Designing a minibinder against a Euzebya rRNA methyltransferase

The target was the 16S rRNA (guanine(966)-N(2))-methyltransferase from Euzebya.

Target sequence: MFSSLGDLTDAVVLDLFAGTGGLGIESLSRGATRAVFVEQDRRAVATVRANLDAADVTERARVVNTSAERFATDPSGGPFDVVFVDPPYVMAMHDIAETLQVLVDGEALRSGARVVIERDKRRPEPPPRLLSHDRDRTYGETVLRYFTYLPATAPLASTPAADASDEPLRDEVSS

Starting binder: GIIRLSEEEEKEILEVYRLLKRELRKNPKLYRLYEHTKYFAIIAGITGGIVPKKDYEEFLRRREEFLRERRRR

Predicted structure:
């Protein structure tokens, strides 16, 4: 759960497309309990590891050299409170959503987990339906999309059927 | 303490982040400032604008230094 103080104190962080590891490392420096860095490119993994060592936070980090998709099928180091998603720009939102769904199915995200997805503003895409959309923040050609994972409470079967979609008051009309 | 950023203050943070992201490719020495600003921008969005006052004041100092250096070029 995030601190209301606007920092990541006590958070468990997943940097799903880690790159240089900058976000995860900064999170650790600001009080995150631990961070998992997923990166498929071996050169980028080496960079993440070097950056962790330089920041003296290696004990609270795990670097996984795999794709985000493969990581999601057998995640480690969770459940996560914060997920950063900054994928290659060619990756479609439906692929991102599928990966997030697999994480959710494996119970890798804590209830209330925050997910931040960086996208190209010029590529209109529906948001992942498994997440509650909080807000967008736009800069240049990029949008930061903010979501919260709220596990569905299974609606009672009568609750959706009692929805006002049927308006019984309509049947008293006109003669 | 804690402050709540206005919409305009958040937009300013995001604009500085955008400028740094672009400038970083030309000047890798901006890497640390870029990472700090990126983190601050992302965290501000998570809380809907609630941030530590001292972090916002540090951002303002760094912003002025960055913009001043940029104008000299």
């Amino acid at each position: 759960m995030f601190s209301s103080l606007g920092d990541l104190t006590d958070a468990v962080v997943l940097d799903l497309f880690a790159g240089t590891g900058g976000l995860g490392i900064e999170s650790l420096s600001r009080g995150a309990t631990r961070a998992v860095f997923v990166e498929q490119d071996r050169r980028a993994v080496a960079t993440v590891r070097a950056n962790l060592d330089a920041a003296d936070v290696t004990e609270r980090a795990r670097v996984v050299n795999t794709s985000a998709e493969r990581f999601a099928t057998d995640p480690s180091g969770g459940p996560f409170d914060v997920v950063f998603v900054d994928p290659p720009y060619v990756m479609a939102m439906h692929d991102i959503a599928e990966t997030l769904q697999v994480l959710v199915d494996g119970e890798a995200l804590r209830s209330g987990a925050r997910v931040v997805i960086e996208r190209d503003k010029r590529r209109p895409e529906p948001p992942p339906r498994l997440l509650s959309h909080d807000r967008d923040r736009t800069y240049g050609e990029t949008v930061l999309r903010y979501f919260t994972y709220l596990p569905a409470t299974a609606p009672l079967a009568s609750t959706p059927a009692a929805d006002a979609s049927d308006e019984p008051l309509r049947d008293e009309v006109s003669s | 303490g804690i402050i709540r950023l206005s919409e305009e203050e958040e937009k300013e943070i995001l604009e500085v982040y955008r400028l740094l992201k672009r400038e970083l490719r030309k000047n890798p020495k901006l890497y640390r400032l870029y990472e700090h600003t990126k983190y601050f921008a992302i965290i501000a969005g998570i809380t809907g604008g609630i941030v530590p006052k001292k972090d916002y004041e540090e951002f303002l100092r760094r912003r002025e230094e960055f913009l001043r250096e940029r104008r000299r070029r």

All structures and outcomes here were predicted by computer, not measured in an assay.

1. His36Lys, in the binder's second helix, was predicted to be neutral. Histidine only grazed the target's Glu26 and Arg30, whereas lysine formed a salt bridge with Glu26. Pairing charges means displacing water around them, which may have cancelled the gain. The starting design remained the parent, the best design so far and the base for the next step.

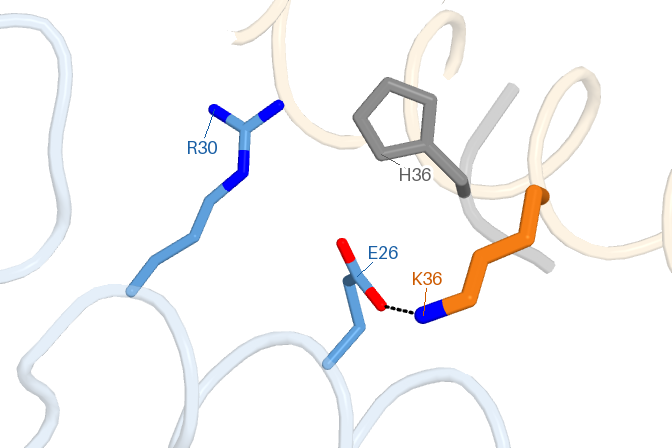
His36Lys beside target Glu26 and Arg30, with the old side chain gray, the new one orange and target residues blue. Each close-up shows one of several predicted models, with close polar atoms joined by dashes; the text counts only contacts that most of the models share.

2. Ile46Ala, also in the second helix, was expected to reduce affinity sharply. Isoleucine lay against target Phe2, Arg114, Val116 and Tyr146, with backbone hydrogen bonds to Arg114 and Arg135. With alanine, the binder could not be placed reliably, suggesting that a methyl group was too small for this largely nonpolar patch.

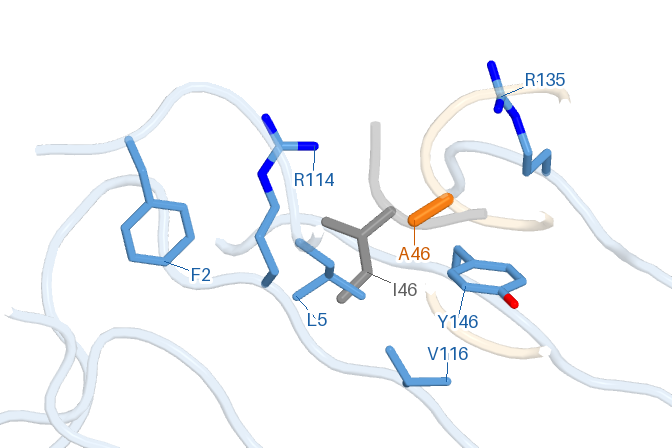
Ile46Ala among target Phe2, Arg114, Val116 and Tyr146.

3. Lys21Leu, in the first helix, was predicted to diminish binding. Lysine formed a salt bridge with target Glu118. Leucine, shorter and uncharged, could not replace that pairing and found no lasting contact of its own.

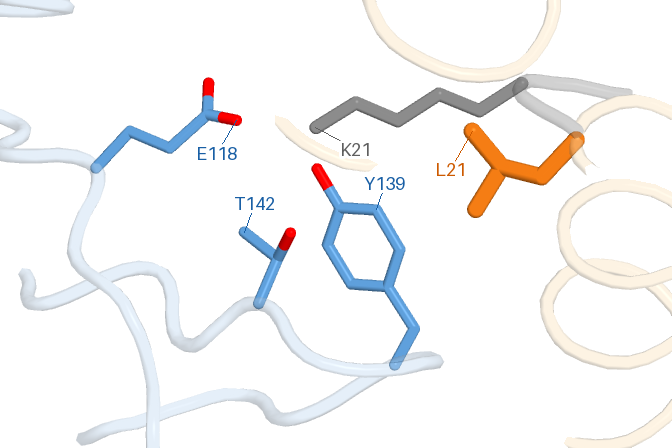
Lys21Leu near target Glu118, Tyr139 and Thr142.

4. Gly45Lys, in the second helix, made the design far less likely to bind, by the model. The glycine backbone hydrogen-bonded to target Arg135, while the lysine variant had no dependable bound structure. A long, positive side chain may have been crowded and repelled by the target's Arg135 and Arg137.

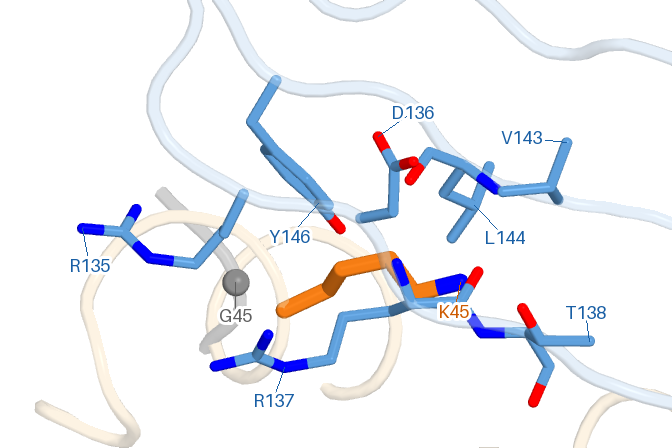
Gly45Lys laid onto the parent's pose, near target Arg135, Arg137 and Tyr146.

5. Leu14Gln, in the first helix, was expected to leave affinity about the same. Leucine rested against target Arg137 and Tyr139; glutamine kept only Tyr139. The binder's Ala41 also came to touch Tyr139, perhaps making up the difference. The parent stayed unchanged.

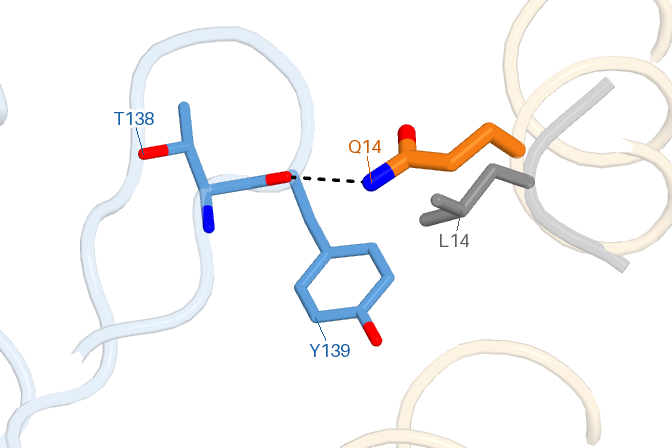
Leu14Gln by target Thr138 and Tyr139, with the old binder laid onto the new pose.

6. Ile46Leu was predicted to boost binding and was carried forward. Leucine kept the backbone hydrogen bonds to target Arg114 and Arg135 and the packing against Arg114, Val116 and Tyr146, though not Phe2. These contacts did not explain the gain. Leucine generally suits a helix better than isoleucine, so it may have steadied the backbone while supplying the bulk alanine lacked.

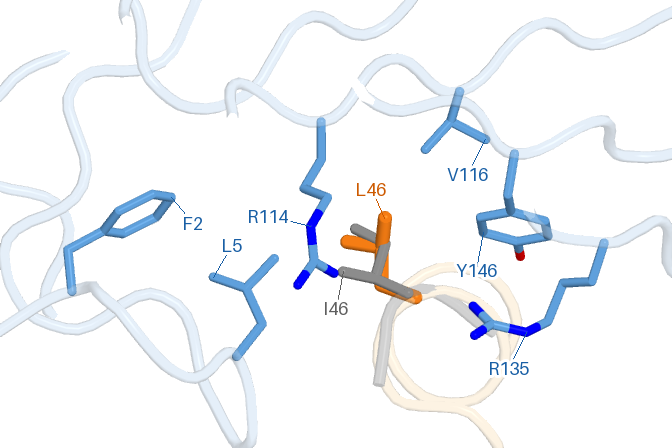
Ile46Leu with target Phe2, Arg114, Val116, Arg135 and Tyr146.

7. Tyr39Leu, midway along the second helix, was predicted to be strongly deleterious. Tyrosine spanned target Leu8, Glu26, Ser27 and Arg30. Leucine traded Leu8 and Ser27 for Leu23 and Phe84, and the parent's salt bridge from binder Glu58 to target Arg30 disappeared. A branched side chain apparently could not stand in for the broad ring.

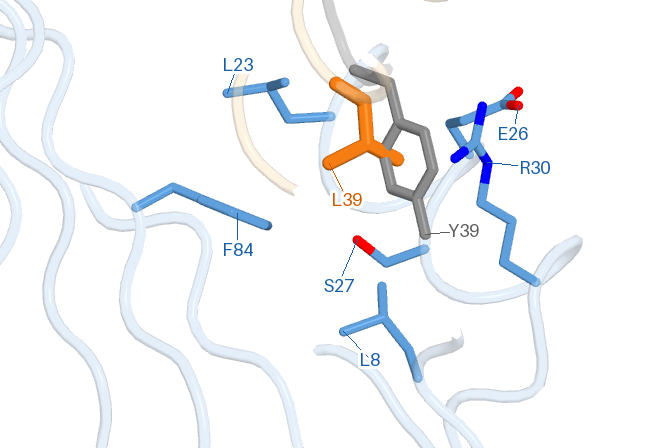
Tyr39Leu among target Leu8, Leu23, Glu26, Ser27, Arg30 and Phe84.

8. Tyr39Lys was expected to reduce affinity greatly. The prediction gave no trustworthy placement for the binder, so lysine's contacts could not be read. Although target Glu26 offered an opposite charge, losing the ring's packing and bringing a positive charge near target Arg30 probably mattered more.

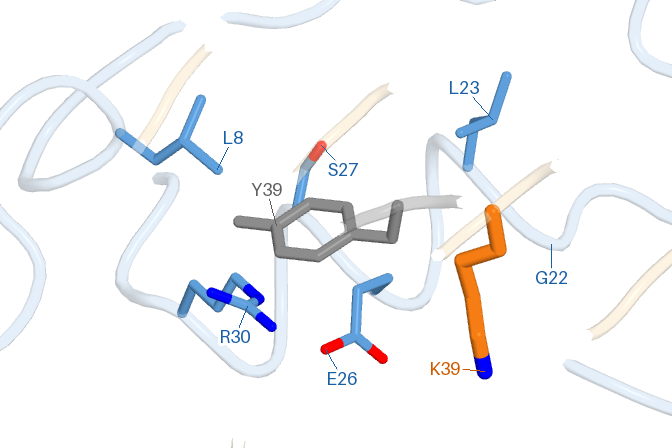
Tyr39Lys near target Leu8, Glu26, Ser27 and Arg30.

9. With Leu14Phe, the design was less likely to bind, by the model. Phenylalanine touched target Arg137 and Tyr139 as leucine had, so local contacts offered no clear reason. Elsewhere, binder Glu35 lost its packing against target Gly22, hinting that the larger ring nudged the binder.

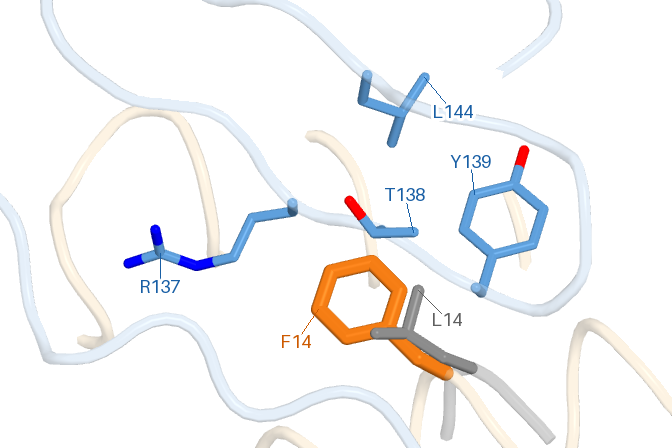
Leu14Phe beside target Arg137 and Tyr139.

10. Glu58Tyr, in the third helix, was predicted to be deleterious. Glutamate's salt bridge with target Arg30 was lost, and tyrosine made no consistent contact in return. Binder Lys21 gained a hydrogen bond to target Thr142, but binder Glu35 left target Gly22. The negative charge seemed to be what this position contributed.

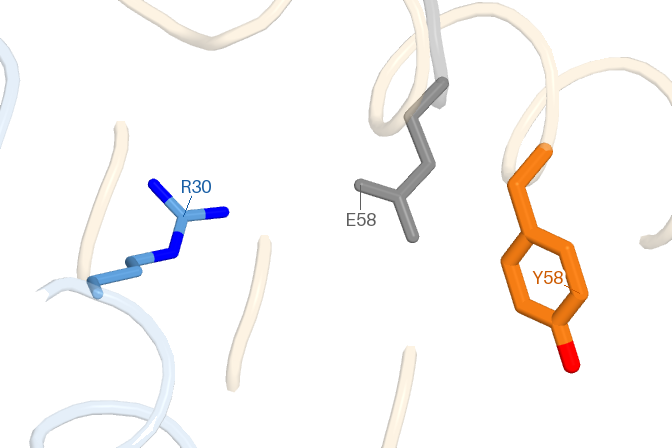
Glu58Tyr and target Arg30.

11. Asp55Trp, in the same helix, was predicted to diminish binding. Tryptophan replaced a salt bridge to target Arg30 with packing against target Asp7 and Arg30. Binder Tyr39 and Ile43 gained contacts, while binder Tyr31 and Glu35 lost their hold on target Thr20 and Gly22, respectively. Extra bulk appeared a poor exchange for the charge pair.

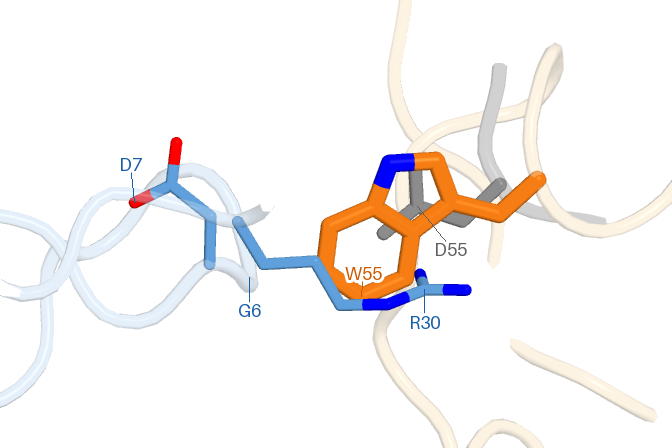
Asp55Trp by target Gly6, Asp7 and Arg30.

12. Tyr39Met was expected to reduce affinity substantially. Like leucine, methionine reached target Leu23 and Phe84 but gave up Leu8 and Ser27. The binder also lost its Glu58 salt bridge and the backbone hydrogen bond from Leu46 to target Arg135. A flexible nonpolar chain seemed no substitute for an aromatic one.

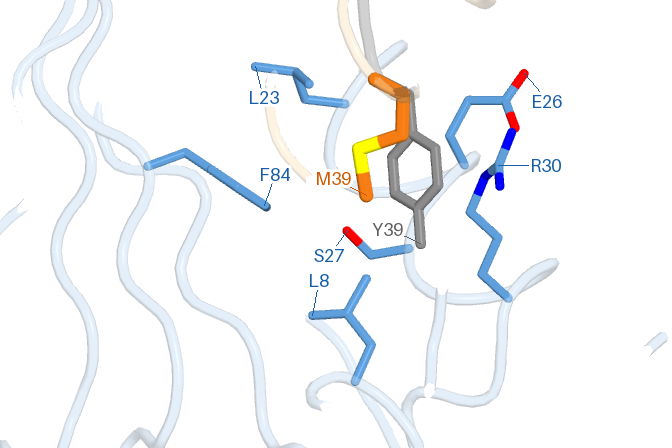
Tyr39Met among target Leu8, Leu23, Ser27, Arg30 and Phe84.

13. Tyr39Phe was predicted to diminish binding, though less than the earlier mutations here. Phenylalanine kept tyrosine's packing partners and added target Leu23, yet binder Glu58 again lost its bridge to target Arg30. This suggested that the ring did much of the work, with the hydroxyl perhaps helping to organize nearby polar groups.

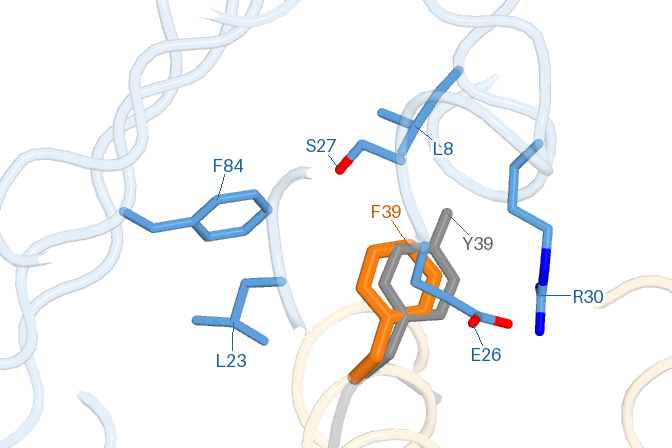
Tyr39Phe with target Leu8, Leu23, Glu26, Ser27 and Arg30.

14. Glu35Asp, in the second helix, left the design less likely to bind, by the model. In the parent, glutamate hydrogen-bonded to target Thr20 and lay against Gly22. Aspartate, a carbon shorter, kept only Gly22, and binder Tyr31 also lost its hydrogen bond to Thr20. With charge unchanged, shorter reach was a plausible cause.

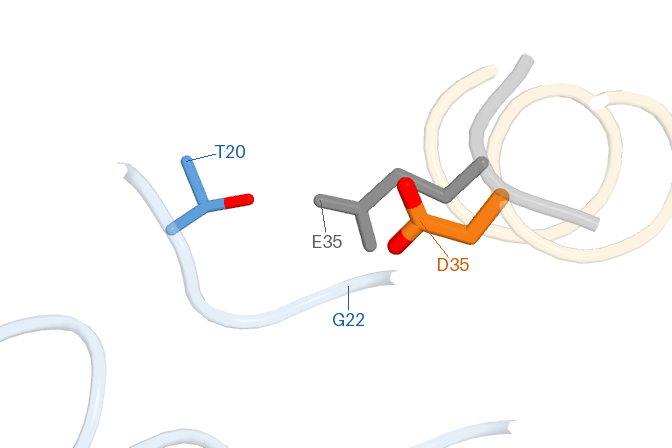
Glu35Asp beside target Thr20 and Gly22.

15. Tyr17Leu, in the first helix, was expected to enhance affinity greatly, and it joined Leu46 in the parent. Leucine still leaned on target Tyr139, without tyrosine's hydrogen bond. The binder shifted: its Lys21 exchanged the bridge to target Glu118 for a hydrogen bond to Thr142, its Tyr39 and Ile43 reached target Gly22 and Leu23, respectively, and its Tyr31 left target Thr20. The smaller side chain may have allowed a better overall fit, though no single contact explained so large a gain.

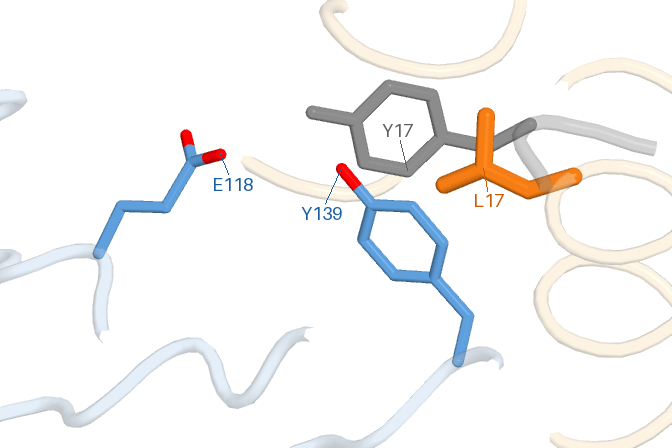
Tyr17Leu near target Glu118 and Tyr139.

16. Glu35Ile was predicted to be beneficial and became part of the parent. Glutamate by now only brushed target Thr20, whereas isoleucine settled against target Gly22. The binder moved again, its Tyr31 regaining Thr20 and its His36 hydrogen-bonding to target Glu26, while its Tyr39 and Ile42 shed some packing. A nonpolar side chain may have covered the exposed glycine backbone better than either acid.

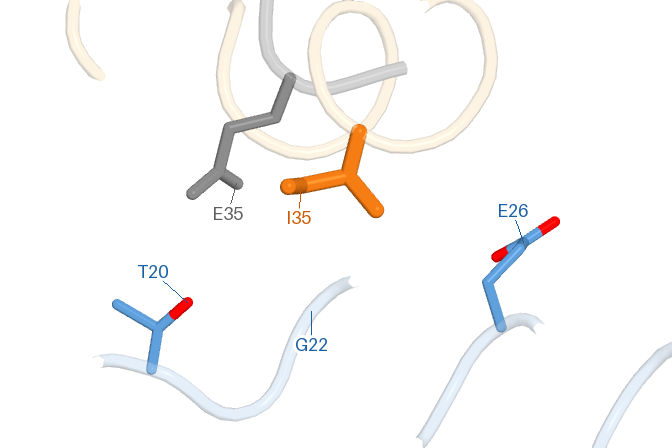
Glu35Ile with target Thr20, Gly22 and Glu26.

17. Gly45Asp was expected to reduce affinity and was not kept. Where glycine had offered a backbone hydrogen bond to target Arg135, aspartate formed salt bridges with Arg135 and Arg137 and touched Tyr146. However, the binder's neighboring Leu46 lost its packing against target Val116 and its backbone bond to Arg135. Together with Gly45Lys, this suggested that a side chain of either charge disturbed a close fit.

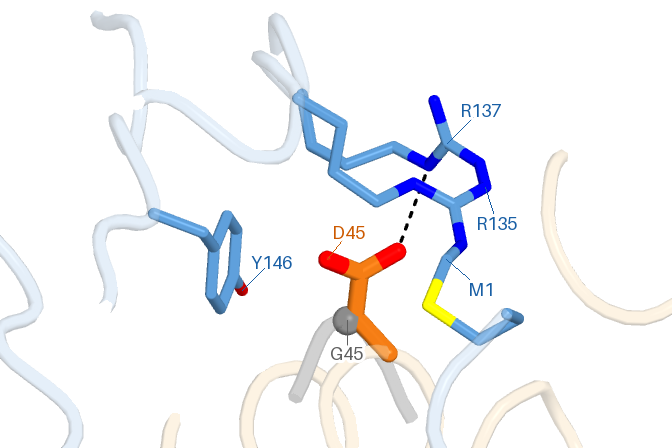
Gly45Asp among target Arg135, Arg137 and Tyr146.

The best design overall was Tyr17Leu + Glu35Ile + Ile46Leu. Its interface was confidently predicted, and by the model it was far more likely to bind than the start.

Final binder: GIIRLSEEEEKEILEVLRLLKRELRKNPKLYRLYIHTKYFAIIAGLTGGIVPKKDYEEFLRRREEFLRERRRR

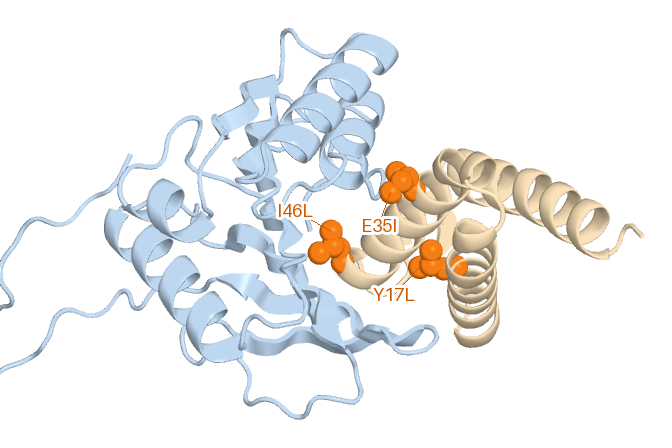
The final complex, with the target pale blue, the binder pale orange and the side chains that differ from the start as orange spheres.

For this target, the predictions favored a second helix anchored at binder positions 39 and 46. Position 39 did best with tyrosine lying across target Leu8, Glu26, Ser27 and Arg30. Position 46 called for nonpolar bulk, preferably leucine, against target Arg114, Val116 and Tyr146, with glycine beside it at 45. Medium-sized nonpolar residues suited position 17, against target Tyr139, and position 35, against target Gly22. Position 14 accepted leucine or glutamine.

Around that core, the predictions favored keeping binder Asp55 and Glu58 opposite target Arg30, and binder Lys21 near target Glu118 and Thr142. They argued against losing the ring at 39, shrinking 46, placing a charged side chain at 45, shortening 35 to aspartate, enlarging 14 to phenylalanine or trading those charged residues for hydrophobic ones. New salt bridges alone, at 36 or 45, were not enough to improve predicted binding.